Q: The target is the copper chaperone PCu(A)C from Chitinibacteraceae.

Target sequence: MLKKCFISAALLCLSVLSFAHEYTVGELQIKHPWARASASGASNAGAFMVINSASDDQLVQVSGEIANKVEIHEMKMVDGVMKMRQISALPLAAGSETKLAPGTYHIMLMGLKQPLKEGEKFPLTLTFAKAGVVTVQVKIEAMTYQASSTAHAAH

Starting minibinder: DPELEKLYEKFFQRLQAKIKAQGKNPDFVFLFLTMKDGKLFWIAAYEEIATVFLKEELEEYLNSQ

Structure prediction before any mutation:
């Protein structure tokens, strides 16, 4: 009787903590999917996250009903000019942390079907070449939110 | 920070207006904030080209013809 109650309470606590902060699919861990609240009149937004992978993989597709088109984008300095372009796949190196953050990589939400309002969430479905498919909830943060892990420190 | 949110809204709308005035599609305008070494930078992008500004540089760009 008491062991069953302890197990149930422990599972509930673990479920709440896991659901709030990270997702696991195969050998991948996806942490803190977020977006900023959209400015008035904005048709587009970026979404961000951190992906740890134990083995080599690739993020090959992102989809969601929040926007008409969802793309994986890279920001990169090319010949002294900052370029932003769509990429067909984001490599995830074994044993590495890959950050999607302003100024590096992001998920571009093009043609938002509704404004992104602070405090709300929306789903994105991520497809990985090896790990498979997972749906994550993207938290909409304040318009000026900065991730606490200093997502820009790598630059 | 309500003041920074107001500034972001202002800069974004002015950037869209500037692009629209050039006969270009304002839907391809993006504005990202990033923090580096305690300084706030503004990454203003149109289609595939992005420019990194300090606050004052972006304001000067938006005020220019």
């Amino acid at each position: 009787m008491l062991k069953k109650c302890f197990i149930s309470a422990a599972l509930l606590c673990l479920s709440v903590l896991s659901f709030a902060h990270e997702y696991t699919v195969g050998e991948l861990q996806i942490k803190h999917p977020w977006a900023r609240a959209s400015a008035s009149g904005a048709s587009n937004a970026g979404a961000f996250m951190v992906i740890n992978s134990a083995s080599d993989d690739q993020l090959v597709q992102v989809s969601g009903e929040i926007a008409n088109k969802v793309e994986i984008h890279e920001m990169k300095m090319v010949d002294g000019v900052m370029k932003m372009r769509q990429i067909s796949a984001l490599p995830l190196a074994a044993g590495s942390e890959t950050k999607l953050a302003p100024g590096t990589y992001h998920i571009m939400l093009m043609g938002l079907k509704q404004p992104l309002k602070e405090g709300e969430k929306f789903p994105l479905t991520l497809t990985f070449a090896k790990a498979g498919v997972v749906t994550v909830q993207v938290k909409i943060e304040a318009m000026t939110y900065q991730a606490s892990s200093t997502a820009h420190a790598a630059h | 920070d309500p003041e920074l949110e107001k500034l972001y809204e202002k800069f974004f709308q002015r950037l869209q207006a500037k692009i629209k005035a050039q006969g270009k599609n304002p839907d391809f305008v993006f504005l990202f904030l990033t923090m580096k070494d305690g300084k706030l930078f503004w990454i203003a992008a149109y289609e595939e080209i992005a420019t990194v500004f300090l606050k004052e540089e972006l304001e000067e760009y938006l005020n220019s013809q």

All structures and outcomes here are model predictions, not experimental results.

The first trial swaps binder F30, which lies against target N44, M84 and M108. Would F30M bind better or worse than the starting design?

A: Far better, by prediction, so it becomes the template for further swaps. On the first strand, M30 keeps target N44 and M108 and trades M84 for A45. A flexible side chain may fit here more easily than a rigid ring.

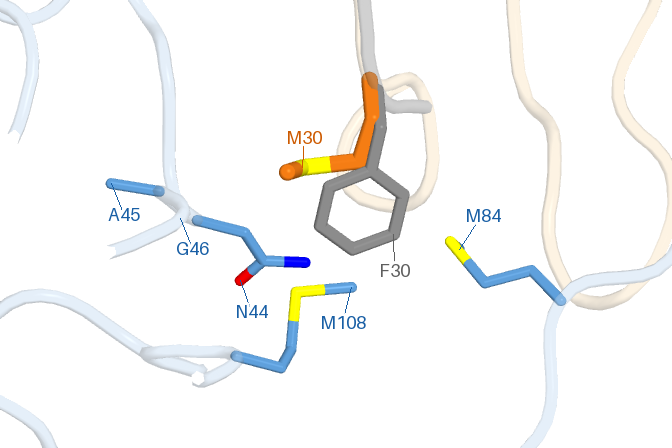
F30M with target N44, A45, M84 and M108; the old side chain is gray, the new orange and the target blue. Here and below, any dashes link polar atoms that lie close in one sampled model; the text counts only contacts that most of the models share.

Q: Binder M30 holds that spot, while L33 touches target T144 and hydrogen-bonds through its backbone to R36. Will M30R with L33R engage the target more strongly?

A: No, predicted binding is far weaker. The variant has no reliable pose. Two new positive charges may suit these hydrophobic positions poorly, especially near target R36, but their effects cannot be separated.

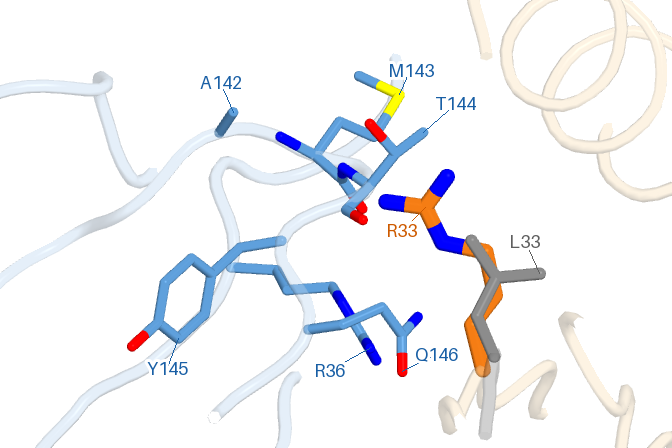
L33R, overlaid on the template's pose, with target R36 and T144.

Q: Binder Q16 only grazes target S40 and G41. Would Q16R outcompete the template?

A: Yes, it is expected to, and R16 is carried forward. It just brushes target G41, while binder E9 shifts its packing from target M143 to S40. These small changes do not clearly explain the gain.

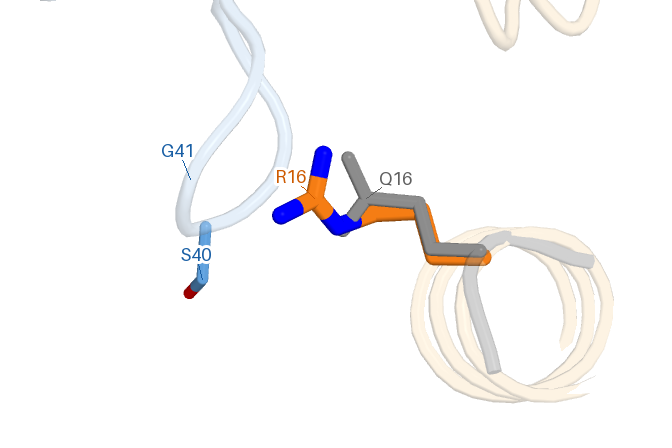
Q16R beside target S40 and G41.

Q: Binder T34 touches target P102 and hydrogen-bonds to its backbone, and V52 rests on target M82. Would T34M with V52Q bind better or worse?

A: Far worse, as modelled. M34 hardly reaches target P102 and Q146, and Q52 has no lasting contact. Binder E48 also loses its backbone bond to target M84, suggesting that the pair disturbs the binder's alignment with that strand.

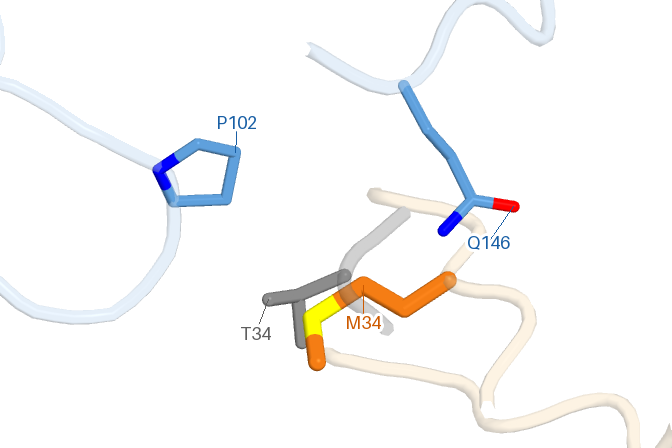
T34M with target P102 and Q146.

Q: Binder E47, in a loop, barely reaches target M84. Will E47S strengthen binding?

A: No, binding is predicted to weaken. S47 makes the same marginal contact, so the contacts leave this unexplained.

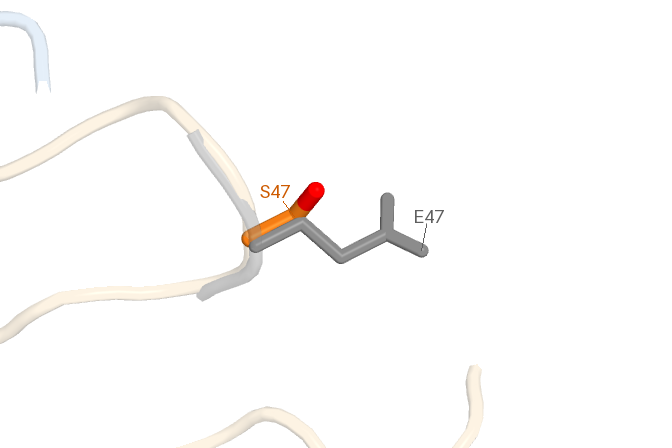
E47S, with no target residue close enough to draw.

Q: Binder L33 meets target R36 and T144, and V52 meets target M82. Would L33S with V52Q outcompete the template?

A: No, it is expected to lose heavily. No dependable pose emerges. Making two hydrophobic contacts polar probably costs packing, though neither swap can be blamed alone.

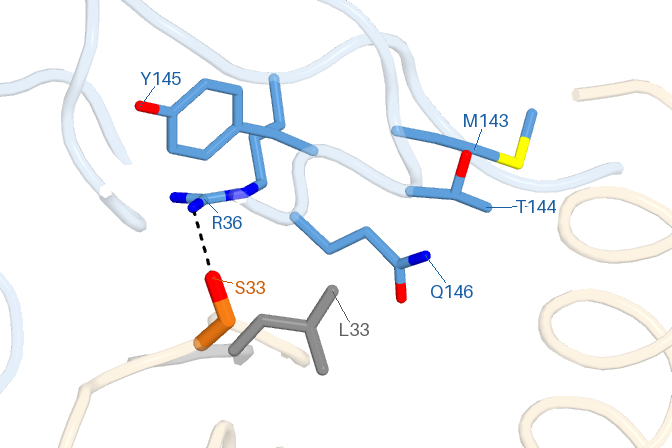
L33S near target R36, M143 and T144.

Q: On the binder's first helix, E9 touches target A39 and hydrogen-bonds to both the side chain and backbone of S40. Is E9N better or worse?

A: Far worse in the prediction. N9 rests on target M143 instead, and binder Y8 loses target A39, although binder R16 gains a bond to target G41. Asparagine is probably too short to reproduce glutamate's bonds, and it lacks the charge.

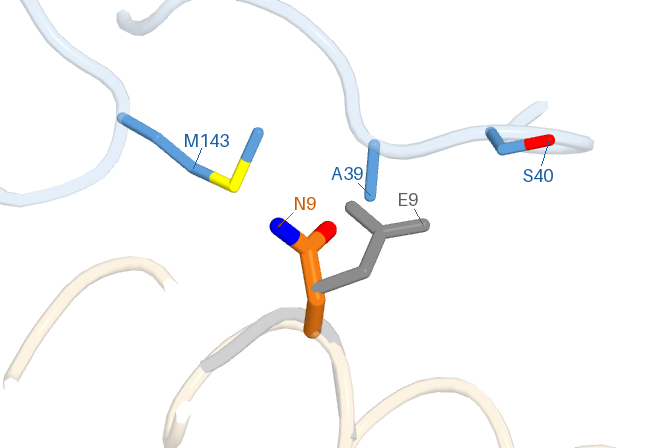
E9N with target A39, S40 and M143.

Q: Binder I43, on the second strand, sits against target M75 and M82. Will I43L engage more strongly?

A: No, the computed binding is much weaker. L43 retains only target M75. Isoleucine branches closer to the backbone, which may suit this strand better.

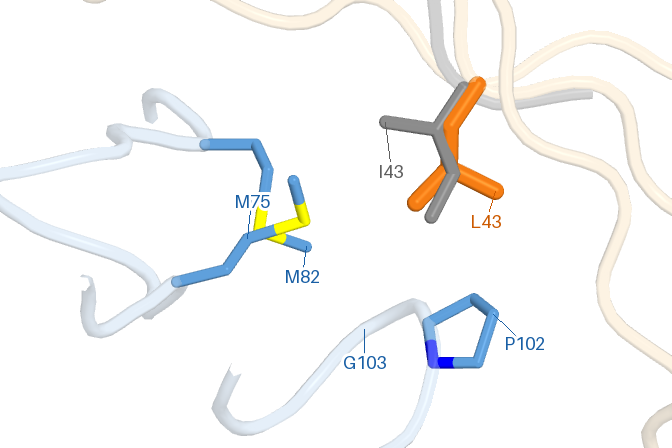
I43L with target M75, M82 and P102.

Q: Binder F12, on the first helix, covers target A39 and A42. Would F12I outcompete the template?

A: No, it is predicted to fall far behind. Its placement is uncertain. The broad ring may cover these small alanines in a way isoleucine cannot.

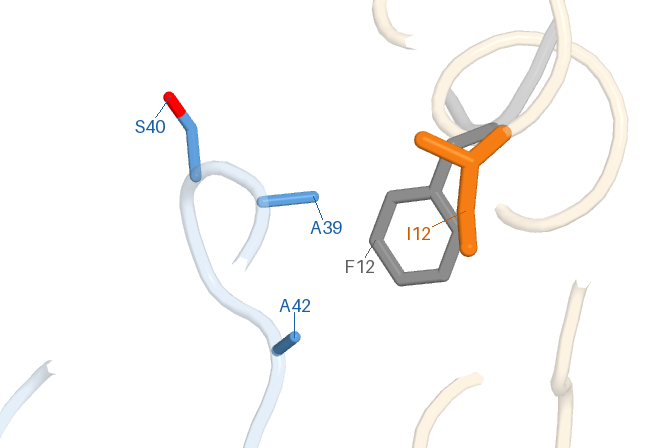
F12I beside target A39, S40 and A42.

Q: Binder E5 touches target M143 and T144, close to the like-charged E118, and binder I49 lies on target V81 and K83. Would E5D with I49N bind better or worse?

A: Better, by prediction, and both swaps join the template. D5 hydrogen-bonds to the backbone and side chain of target T144, N49 bonds to target K83, and binder Y8 gains contact with target T144. The new bonds and perhaps less repulsion could explain it, but neither swap is tested alone.

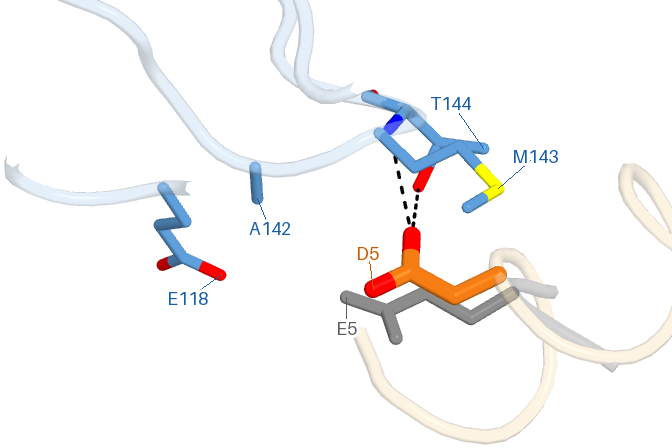
E5D with target E118, M143 and T144.

Q: Binder D5 now bonds to target T144 and touches M143. Will D5Q engage more strongly?

A: No, less strongly, as modelled. Q5 keeps target M143 but loses the bonds, and binder Y8 leaves target T144. Aspartate's short, charged side chain seems better placed to accept those bonds.

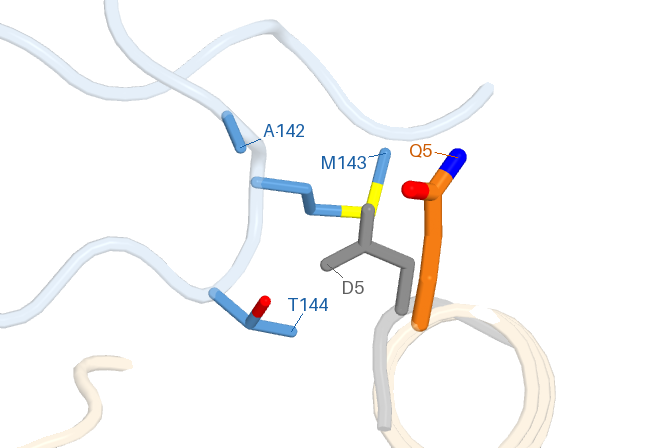
D5Q near target A142, M143 and T144.

Q: Binder E9 bonds to target S40, and R16 skims target G41. Would E9D with R16H outcompete the template?

A: No, it is expected to lose by a wide margin. H16 still skims target G41, but D9 loses the bonds to target S40. Together with E9N, this suggests that reach matters at position 9, though R16H may contribute.

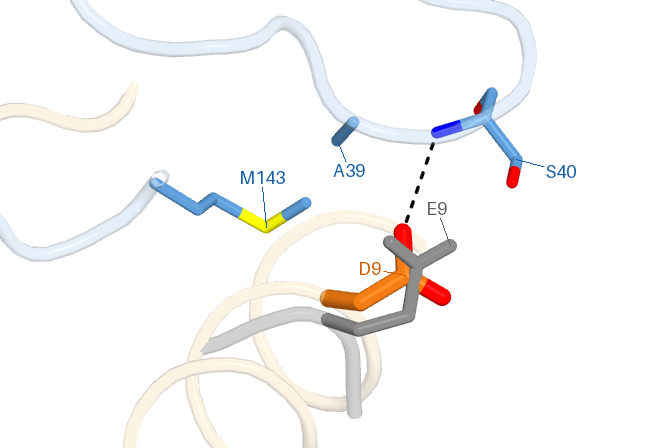
E9D with target A39, S40 and M143.

Q: Would D5M, replacing the aspartate bonded to target T144, bind better or worse?

A: Far worse, by prediction. M5 touches target T144 without bonding, and binder Y8 and E9 both lose packing. As with D5Q, losing the bonds may unsettle the helix.

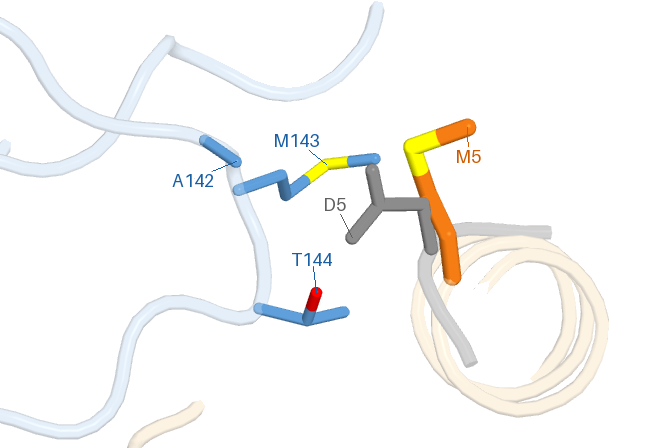
D5M beside target A142, M143 and T144.

Q: Binder L40, on the second strand, lightly brushes target Q146. Will L40P strengthen binding?

A: No, predicted binding drops sharply. P40 makes no consistent contact. Proline lacks a backbone NH and restricts the chain, so it probably distorts the binder's own sheet.

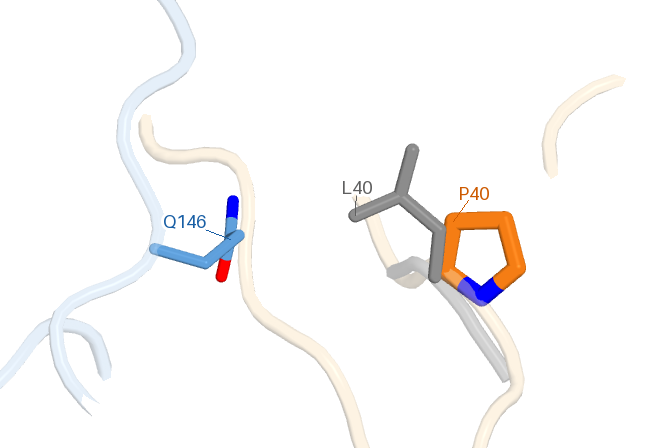
L40P near target Q146.

Q: Binder R16 makes only glancing contact with target G41. Would R16V outcompete the template?

A: No, it is expected to lose. V16 has no stable target contact, binder Y8 leaves target A39, and binder D5 sits near target E118. Valine's poor fit in helices may shift this one.

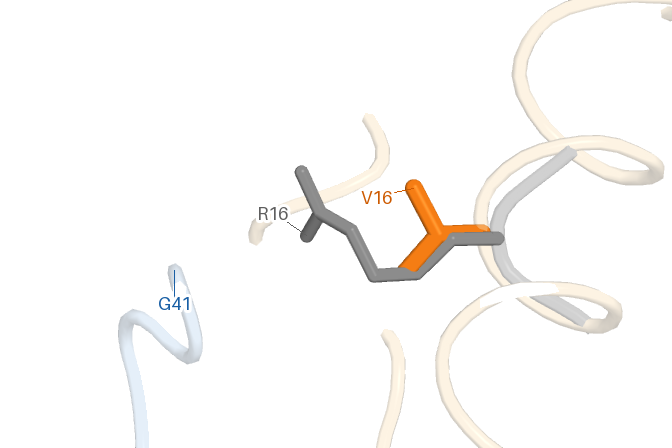
R16V near target G41.

Q: Binder M35, on the first strand, scarcely meets target Q146. Would M35S bind better or worse?

A: Far worse, as computed. S35 grazes target Q146 and S148, which does not explain the drop. Methionine may be supporting the binder's fold.

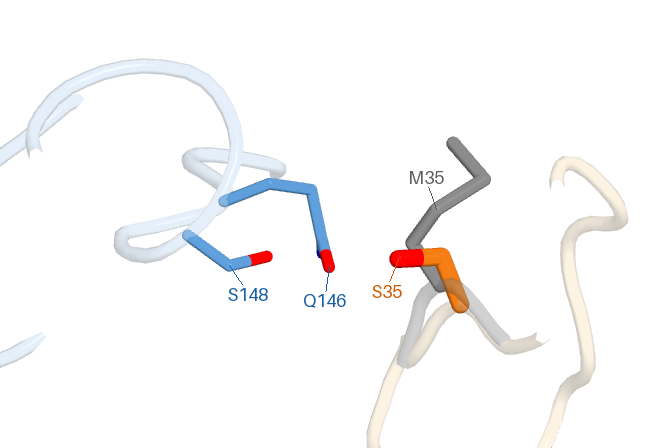
M35S with target Q146 and S148.

Q: Binder T34 touches and hydrogen-bonds to target P102. Will T34L engage more strongly?

A: No, about as strongly in the prediction, so the template keeps T34. L34 rests on target P102 without the bond, while binder F32 loses its contact there. The bond appears dispensable if position 34 still packs.

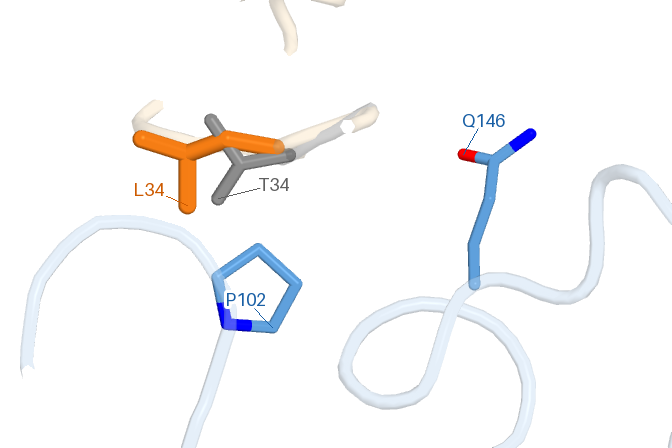
T34L beside target P102 and Q146.

Q: Binder I43 still contacts target M75 and M82. With D5 and N49 now present, would I43L outcompete the template?

A: No, it is again predicted to lose, though less heavily. This time L43 keeps both methionines, while binder F32 loses target P102. Side-chain shape or strand preference therefore seems a likelier cause than any single lost contact.

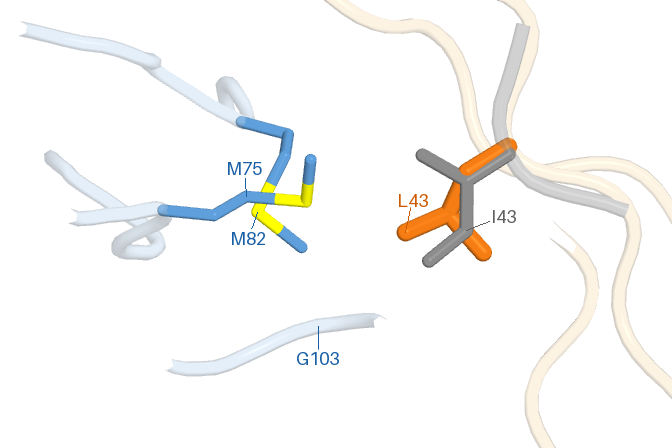
I43L with target M75, M82 and G103.

Q: Which design comes out best overall?

A: The one carrying E5D, Q16R, F30M and I49N. It is predicted to bind far better than the start, with a confidently modelled interface.

Its sequence: DPELDKLYEKFFQRLRAKIKAQGKNPDFVMLFLTMKDGKLFWIAAYEENATVFLKEELEEYLNSQ

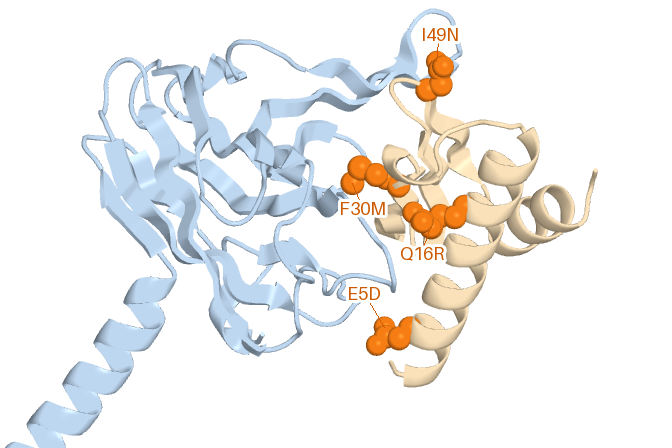
The final complex, with the target pale blue, the binder pale orange and side chains differing from the start as orange spheres.

Q: What does this target want from a binder?

A: Along the binder's first helix, the predictions favor acids of the appropriate length: short D5 for target T144 and longer E9 for target S40. They also favor aromatic F12 over target A39 and A42, and arginine at 16 for less clear reasons. Binder Y8 adds packing against target A39, M143 and T144.

Across the binder's sheet, they favor hydrophobic side chains against the target's methionines: flexible M30 by target M108, and branched I43 by target M75 and M82. Binder F32, L33 and V52 add packing, though none is varied alone. Binder E48 and A50 pair backbones with target M84 and M82, and between them N49 bonds to target K83. Binder position 34 accepts threonine or leucine.

The predictions disfavor shortening binder E9, replacing D5 with glutamine or methionine, removing the F12 ring, and making the sheet's hydrophobic contacts polar or charged. They also caution against treating light contact as freedom to change, since M35S, L40P and E47S all weaken modelled binding at positions that hardly meet the target.